Fitting an antibody to ArdR

How does an antibody grip a surface where aromatic rings, charged side chains and exposed backbone lie side by side? Covering the oily parts is favorable, but polar groups stripped of water need new partners. This is the problem posed by our site on ArdR, an antirestriction protein from Pseudomonas.

The target sequence is: MEQLIEALRATATKWRASNQEHPAGVVLVWEGEVYGWKNELRDPESERPGAYAVDMAGLVYMAEGGDDYNGAKAWVAVDPDAQ

The starting antibody Fv is: VH: EVQLVESGGGLVQPGGSLRLSCAASGFLFGLSIMNWVRQAPGKGLEWVGEIKHEGLNYTTHYAESVKGRFTISRDDSKNSLYLQMNSLKTEDTAVYYCARLKRPPGKRFIPVDFGSPWGQGTTVTVSS VL: DIVMTQTPLSLSVTPGQPASISCKSSQSLAYNEELTLLNWVLQKPGQSPQRLIYEVSNRSSGVPDRFSGSGSGTDFTLKISRVEAEDVGVYYCMQVYKGYTFGQGTKLEIK

Here is the predicted structure of the unmutated complex.
């Protein structure tokens, strides 16, 4: 989990450096690639389970619950110490 | 540059076992959903199964034709994907590819080409 | 399981002429009003498969504009406006809506 979080943070940081018109908010990452940005963490049902969101502080959230067709049920913080 | 290299193919008798490997580089393997796809001689492509990433608890799904006999696993520290094949049948004779078969991340329309890297394949022959 | 049916299974085309391949799914691949989860894959002779078209009509990087995809719901078409010798191979439609399923393939040959 720790290596996964570091990879997500690096990916988001690289994207923000090239997209400075989108300050703050969350960077959306799917299968290791940025696919969007939101001004705040919201609307988990718009994402499939397993989508990630990375905020400006580097906190990582995952879209959890639900299914691929109806979207996720919640954004849940990812614990960097979980194994 | 994205690369996928399969290995471990060979000749095996019916009822035997074989383990395939796939070495990945050039992309964030640990965040990717990975797949095995096979192609029997002179036939079309057949999806074998998928394994999800750590965030989705490495959940696996299989085609009905291999369920119970094949097991997909991965080692993210080695950027490696595996296919354990047990109780092999002559129908399992094929070239086996590892692949990243991307799906869209959600309901929003974003026409993004995420790339679909495929390996060169490794040949499995199941024959008496 | 979603069944993908391609027609024709084989076609032979004179260079410079158009080609058209049909793909039908056993159920709608429309995820929503904006996304339909149908891809096209090309396998050239002796090569690994490569993605050609994603989400019905979007060409993958490096794919010439003579390739176009269209369709909706359950009915999809791949067209090549002017076939070239390098276009020889087997074309597969692939659904990524629920799991993954390929069509049977359409072999394109040059007359």
């Amino acid at each position: 989990m720790e290596q996964l979080i570091e990879a997500l943070r690096a990916t988001a940081t690289k994207w923000r450096a090239s997209n400075q018109e989108h300050p703050a908010g969350v960077v959306l990452v799917w299968e290791g690639e940025v696919y969007g940005w939101k001004n705040e963490l919201r609307d988990p049902e718009s994402e499939r389970p397993g989508a990630y969101a990375v905020d400006m502080a580097g906190l990582v959230y995952m879209a959890e619950g639900g299914d691929d067709y109806n979207g996720a049920k919640a954004w849940v913080a990812v614990d960097p110490d979980a194994q | 540059e994205v690369q996928l290299v399969e290995s471990g193919g060979g000749l095996v008798q019916p009822g035997g076992s074989l383990r395939l490997s796939c070495a990945a580089s050039g992309f964030l393997f640990g965040l990717s959903i990975m797949n095995w796809v096979r192609q029997a001689p002179g036939k079309g492509l057949e999806w074998v199964g998928e394994i999800k990433h750590e965030g989705l608890n490495y959940t696996t799904h299989y085609a009905e034709s291999v369920k119970g006999r094949f097991t997909i696993s991965r080692d993210d520290s080695k950027n490696s994907l595996y296919l354990q094949m047990n109780s092999l049948k002559t129908e399992d004779t094929a070239v086996y590819y590892c692949a990243r078969l991307k799906r869209p991340p959600g309901k929003r329309f974003i026409p993004v080409d995420f790339g679909s890297p495929w390996g060169q394949g490794t040949t499995v022959t199941v024959s008496s | 399981d979603i069944v993908m049916t391609q027609t024709p299974l084989s076609l032979s085309v004179t260079p410079g002429q158009p080609a058209s391949i049909s793909c039908k799914s056993s159920q709608s691949l429309a995820y929503n009003e904006e996304l339909t989860l149908l891809n096209w894959v090309l396998q050239k002779p002796g090569q690994s498969p490569q993605r050609l078209i994603y989400e019905v009509s979007n060409r993958s990087s490096g794919v010439p504009d003579r390739f176009s995809g269209s369709g909706s719901g359950t009915d999809f078409t791949l067209k090549i406006s002017r076939v070239e010798a390098e276009d020889v191979g087997v074309y597969y439609c692939m659904q990524v809506y629920k799991g993954y399923t390929f069509g049977q393939g359409t072999k394109l040959e040059i007359k």

Every structure here is predicted, and every verdict on binding is computed from those structures rather than measured. Numbering is sequential along each chain. Antibody residues are marked VH or VL, and unmarked residues belong to ArdR. Each design is made from the best so far, the incumbent, and compared with it.

Does binding tighten or loosen with VH changes I to F at position 33, G to K at 55 and K to L at 107? The original residues respectively contact W30 and E31, graze Y52 and M62, and hydrogen-bond to S46 and N70. Predicted binding loosens. No reliable pose emerges, so the cause stays open.

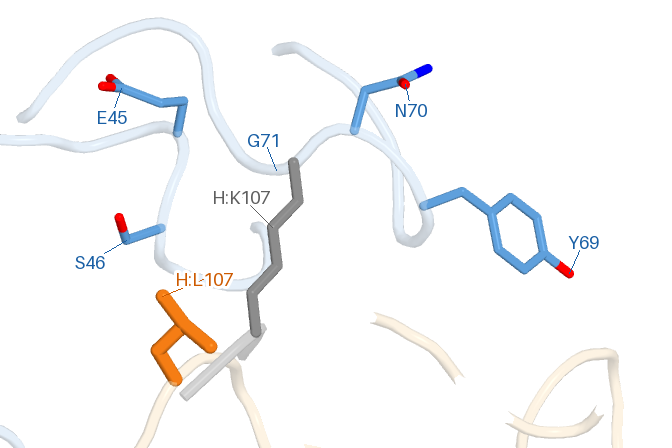
K to L at VH 107 is shown near S46 and N70, with the old side chain gray, the new orange and target residues blue. In every panel, a dashed line is a polar contact in that particular model; some don't hold up in repeat predictions, and the text doesn't count them.

Do VH changes L to T at position 31, L to Y at 56 and R to E at 108 sacrifice strength? VH L31 rests against L4, L8, E31 and G32, VH L56 meets P49 and G50, and VH R108 brushes Y35 and S46. Yes, much predicted strength is lost. Placement is uncertain, but threonine may cover the target's leucines poorly.

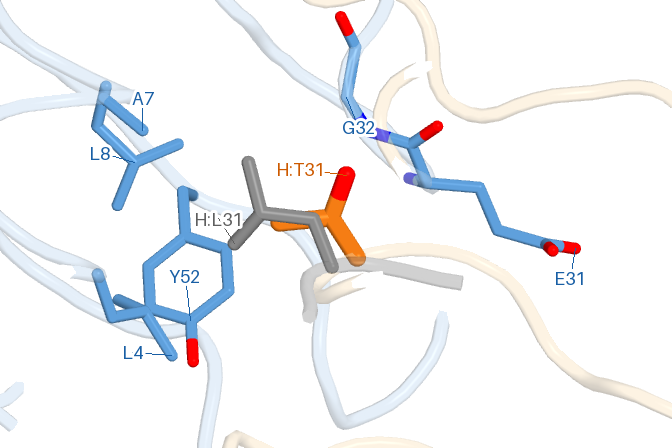
L to T at VH 31, near L4 and L8.

Is the effect of G to V at VH position 55 and P to I at VH 105 positive, negative or null? The glycine skims Y52 and M62, while the proline meets W30 and Y35 and bonds backbone to backbone with R48. The computed effect is strongly negative. With no dependable pose, altered loop shape is only a guess.

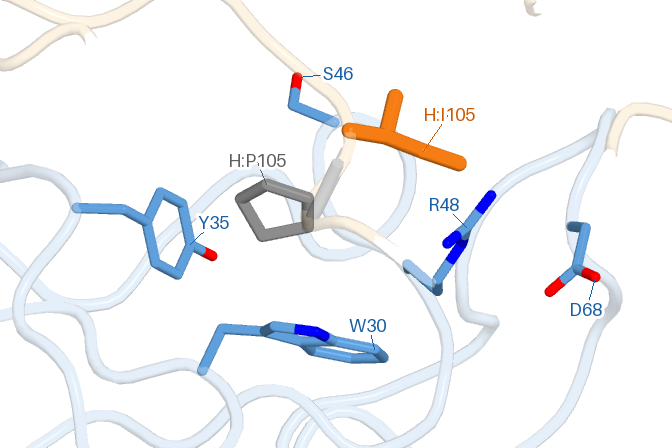
P to I at VH 105, near W30, Y35 and R48.

Is binding tighter or looser with I to G at VH position 33, P to Y at VH 104 and Y to D at VL 97? These residues contact W30 and E31, R48, and Y69, respectively. It is predicted to be far looser. The complex is unresolved, though glycine and aspartate plausibly give up useful nonpolar surface.

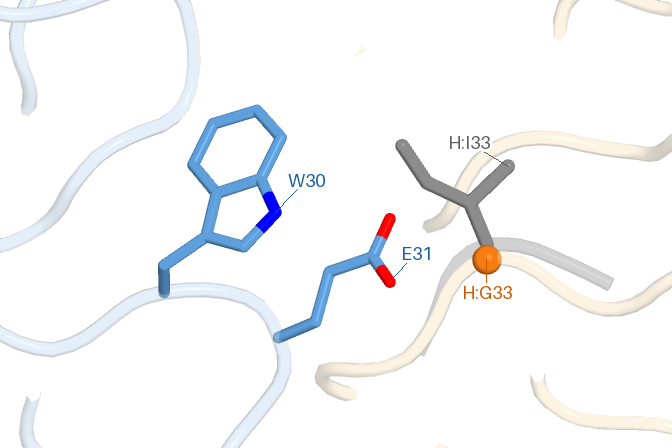
I to G at VH 33, near W30 and E31.

Is strength sacrificed by I to N at VH position 33, G to D at VH 55 and Y to R at VL 97? The isoleucine touches W30 and E31, the glycine lies near Y52 and M62, and the tyrosine leans on Y69. Yes, modelled strength falls. No trustworthy structure shows which change is responsible.

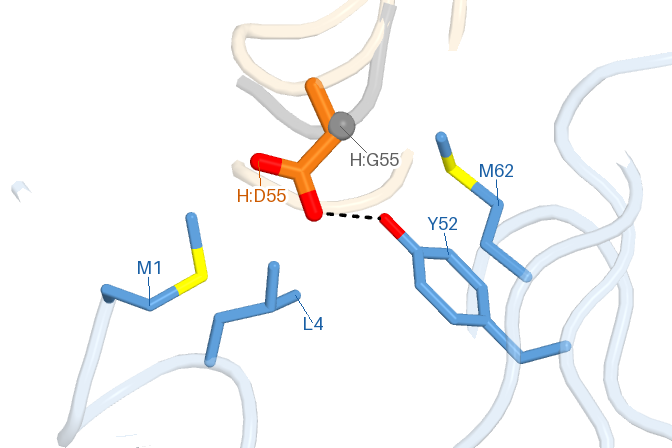
G to D at VH 55, near Y52 and M62.

What is the effect of VH changes L to S at position 28, P to I at 104 and P to N at 105? The leucine touches G32, both prolines make backbone bonds with R48, and the second also meets W30 and Y35. The predicted effect is strongly negative. The pose is uncertain, but losing both prolines may slacken the loop.

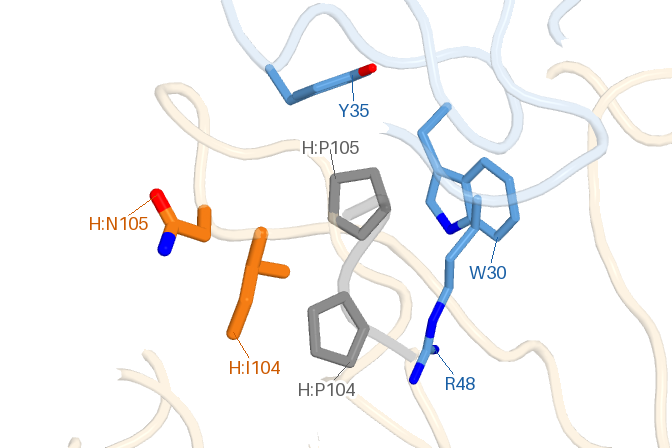
P to I at VH 104 and P to N at VH 105, near W30, Y35 and R48.

Does binding tighten or loosen with G to L at VH position 106 and F to Y at VH 109? The glycine only brushes S46, E47 and R48, and the phenylalanine has no consistent contact. Predicted binding tightens greatly, and this design becomes the incumbent.

VH L106 now presses against those three residues. VH Y109 settles among target L28, Y35, G36, K38 and E47, hydrogen-bonding to E47 and pairing its backbone with Y35. VH I110 also bonds to the Y35 backbone, while VH P105 releases W30 and R48. The added hydroxyl and leucine bulk may seat this loop, CDR-H3, along the target's strand, though neither change is tested alone.

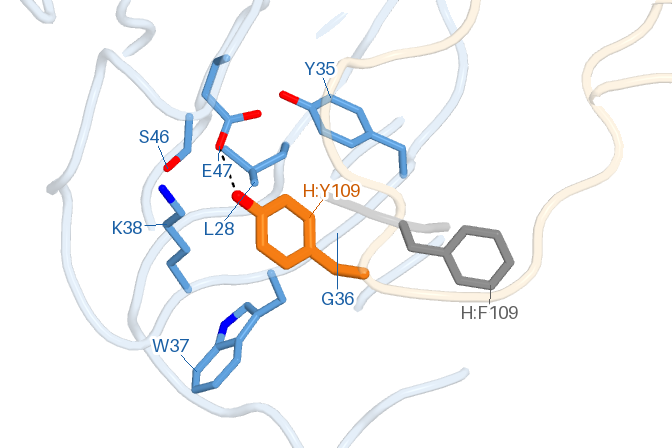
F to Y at VH 109, near Y35, K38 and E47.

Do K to L at VH position 107 and F to I at VH 114 cost strength? The lysine touches S46, and the ring spans W30, E33 and Y35. Yes, predicted strength drops sharply. Leucine still reaches S46, but isoleucine keeps only E33, suggesting that lost aromatic packing contributes.

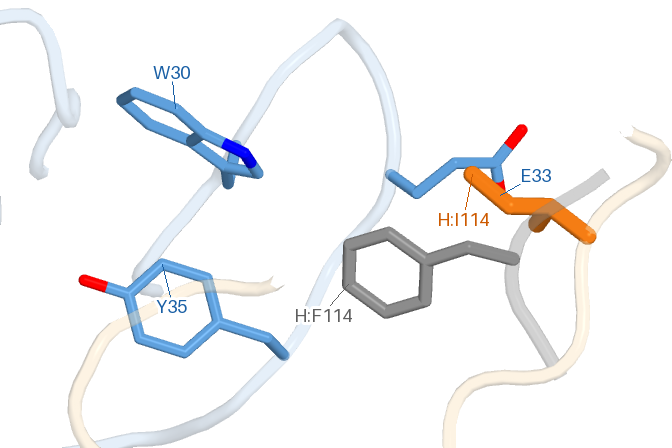
F to I at VH 114, near W30, E33 and Y35.

Is the effect of L to F at VH position 28 and R to P at VH 108 positive, negative or null? The leucine sits on G32, and the arginine grazes Y35. It is strongly negative in the prediction. Phenylalanine trades G32 for A7, while proline still grazes Y35. These small shifts explain little, although proline might strain the loop.

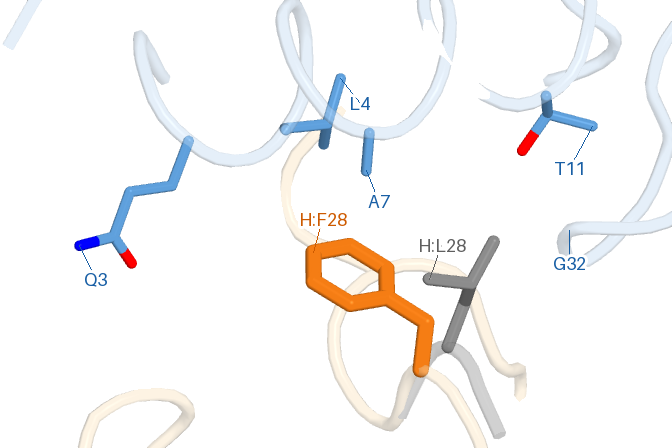
L to F at VH 28, near A7 and G32.

Is binding tighter or looser with VH changes S to D at position 32, P to E at 105 and I to W at 110? The serine skims E31, the proline meets Y35, and the isoleucine lies along V34, Y35 and G36. Modelled binding is far looser. No clear pose results, but the added acids may be repelled by this acidic site.

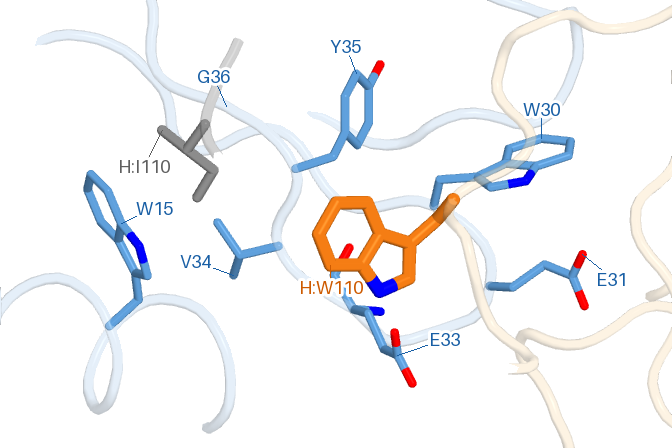
I to W at VH 110, near W15, V34 and Y35.

Do VH changes S to I at position 32, D to S at 113 and G to R at 115 sacrifice strength? The first residue scarcely reaches E31, and the others skim E33. Yes, computed strength declines. Isoleucine gains contact with E31, but VH L28 leaves G32 and VH F114 leaves Y35, so the changes may unsettle their neighbors.

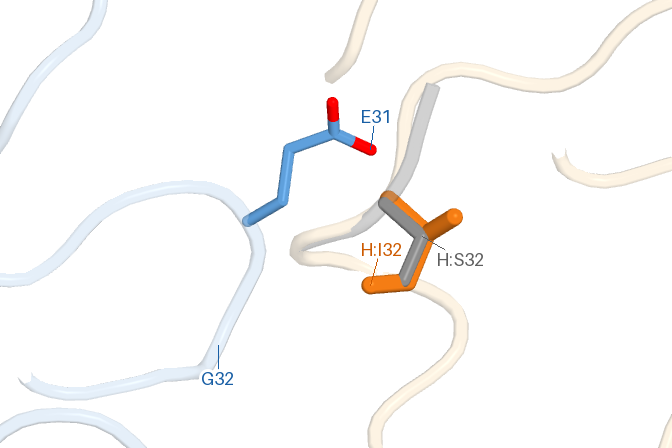
S to I at VH 32, near E31 and G32.

How is affinity affected by Y to K at VL position 31 and L to D at VL 35? The tyrosine rests on Y69 and bonds to its backbone, while the leucine has no lasting contact. The predicted effect is negative. Lysine keeps the bond without the packing, and aspartate finds no partner. Poorer coverage of Y69 may contribute.

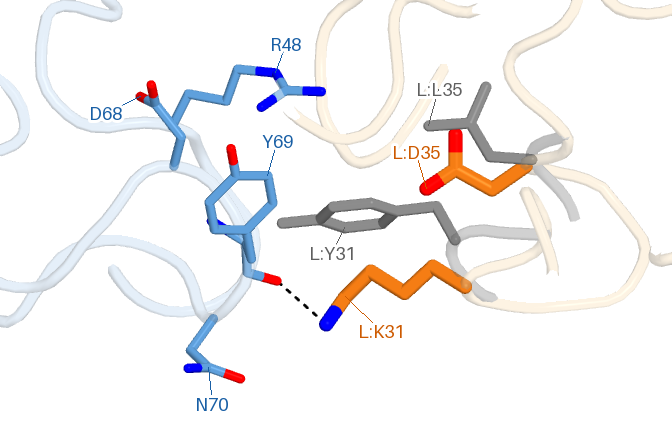
Y to K at VL 31 and L to D at VL 35, near D68 and Y69.

Does binding tighten or loosen with I to N at VH position 33 and I to W at VH 110? The first isoleucine contacts W30 and E31, and the second covers V34 through G36, bonding to the Y35 backbone. It is expected to loosen. Asparagine keeps only E31. Tryptophan reaches W15 but loses V34 and the backbone bond, so its bulk may disrupt strand pairing.

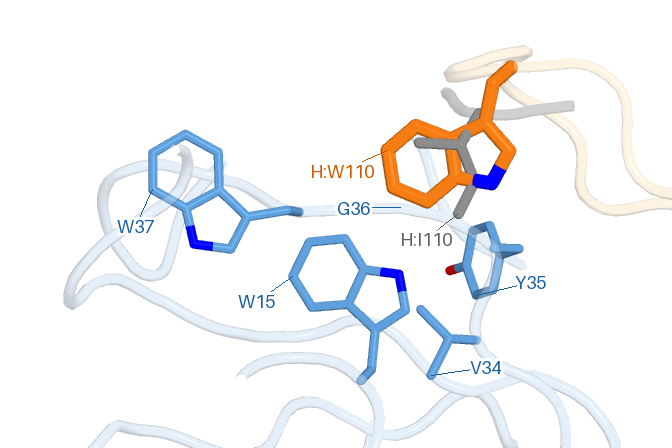
I to W at VH 110, near W15, Y35 and G36.

Is strength lost with VH changes H to T at position 53, R to I at 100 and P to Y at 105? The histidine contacts G50 and Y52, the arginine forms a salt bridge with E33, and the proline meets Y35. Yes, the predicted loss is large. Isoleucine cannot make that bridge, but without a credible pose the cause remains unclear.

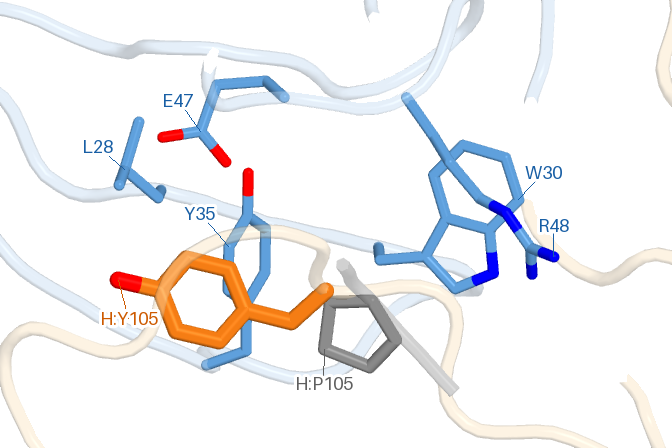
P to Y at VH 105, near W30 and Y35.

Is the effect of G to I at VH position 30, I to V at VH 33 and Y to L at VL 31 positive, negative or null? The glycine grazes L4, the isoleucine contacts W30 and E31, and the tyrosine covers and hydrogen-bonds to Y69. The predicted effect is positive, and all three changes pass into the new incumbent.

VH I30 lies against Q3 and L4. VH V33 lets go of W30 but keeps its backbone bond to E31. VL L31 covers Y69 without bonding to it, while VL Y97 gains a bond there, and VH H53 loses G50. Fuller coverage of the target's first helix plausibly outweighs the losses, but the credit belongs to the set.

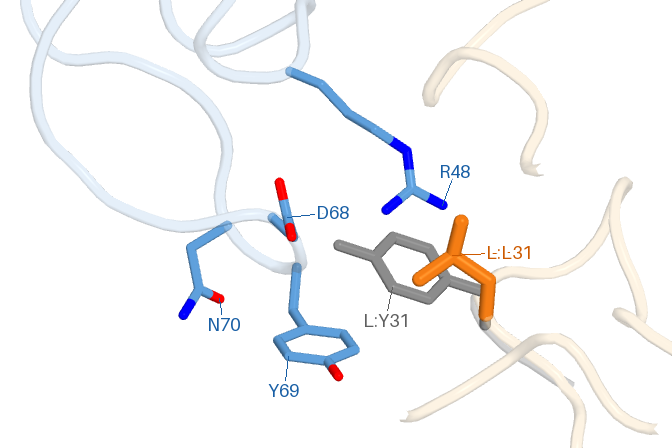
Y to L at VL 31, near D68 and Y69.

Is binding tighter or looser with VH changes L to F at position 31, K to S at 52 and L to F at 56? These residues respectively meet L4, L8 and G32, brush D68, and touch G50. Predicted binding is far looser. Both rings reach more residues and serine has no steady partner, while VH I30 loses L4, VH V33 its E31 bond and VH H53 its hold on Y52. The extra bulk may displace these neighbors.

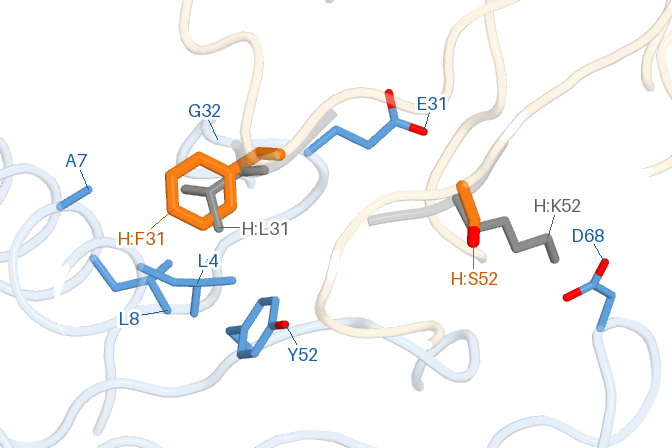
L to F at VH 31 and K to S at VH 52, with L4, L8 and D68.

Do R to L at VH position 103 and P to D at VH 104 sacrifice strength? The arginine makes a backbone bond with W30 and a salt bridge with D68, and the proline's backbone bonds to R48. Yes, computed strength falls steeply. Leucine only skims the target and aspartate makes no stable contact, so the lost bonds probably matter.

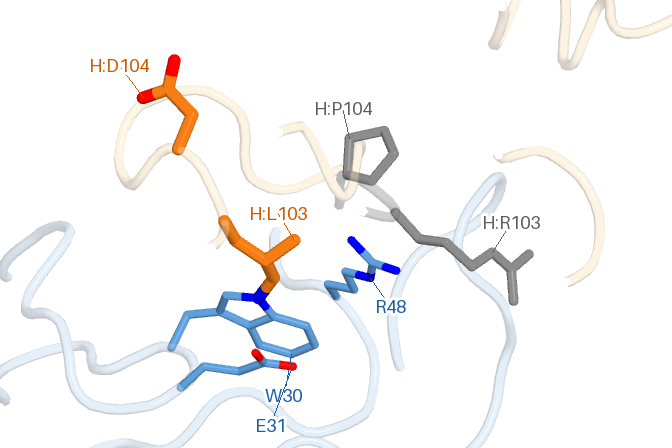
R to L at VH 103 and P to D at VH 104, near W30 and R48.

What is the effect of E to K at VH position 54 and R to K at VH 103? The glutamate hydrogen-bonds to M1, and the arginine engages W30 and D68 beside the like-charged R48. The predicted effect is about null, so the incumbent stays. VH K54 touches M1 and bonds to the Q83 backbone. VH K103 keeps the W30 bond and rests on R48 without bridging to D68, suggesting that the bridge is dispensable or compensated.

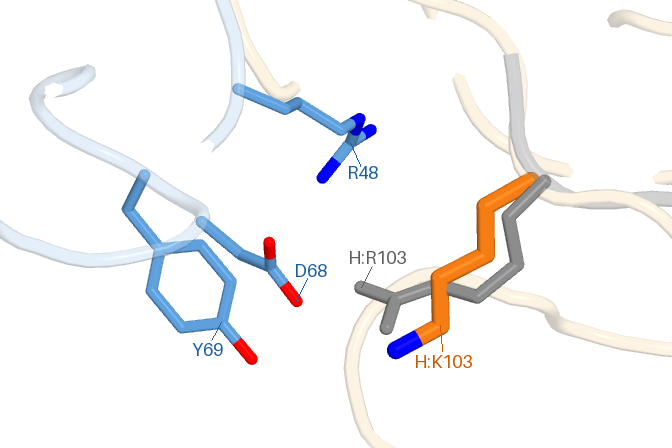
R to K at VH 103, near R48 and D68.

The best design overall carries VH I30, V33, L106 and Y109 together with VL L31, and is predicted to bind far better than the start. Its sequence is: VH: EVQLVESGGGLVQPGGSLRLSCAASGFLFILSVMNWVRQAPGKGLEWVGEIKHEGLNYTTHYAESVKGRFTISRDDSKNSLYLQMNSLKTEDTAVYYCARLKRPPLKRYIPVDFGSPWGQGTTVTVSS VL: DIVMTQTPLSLSVTPGQPASISCKSSQSLALNEELTLLNWVLQKPGQSPQRLIYEVSNRSSGVPDRFSGSGSGTDFTLKISRVEAEDVGVYYCMQVYKGYTFGQGTKLEIK

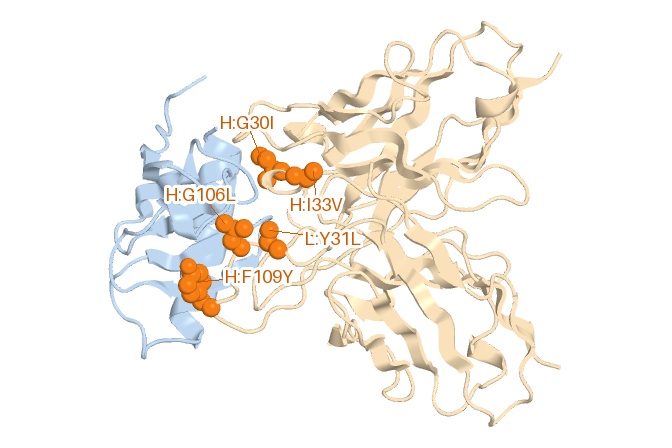
The final complex shows ArdR in pale blue and the antibody in pale orange, with side chains that differ from the start as orange spheres.

What, then, does ArdR want? The predictions favor a CDR-H3 that pairs its backbone with Y35, using tyrosine at VH 109 to reach E47, isoleucine at VH 110 along the strand, and leucine at VH 106 over S46 through R48. They also favor prolines at VH 104 and 105, a long basic side chain at VH 103, and phenylalanine at VH 114 against W30. Around this core, aliphatic side chains suit VH 28, 30, 31 and 33, covering the first helix and the E31–G32 turn, while leucine at VL 31 and tyrosine at VL 97 cover Y69.

Because the changes come in groups, each preference is an inference. With that caution, the predictions argue against large rings at VH 28, 31 and 110, acids at VH 104 and 105, and charged replacements for the side chains that rest on Y69.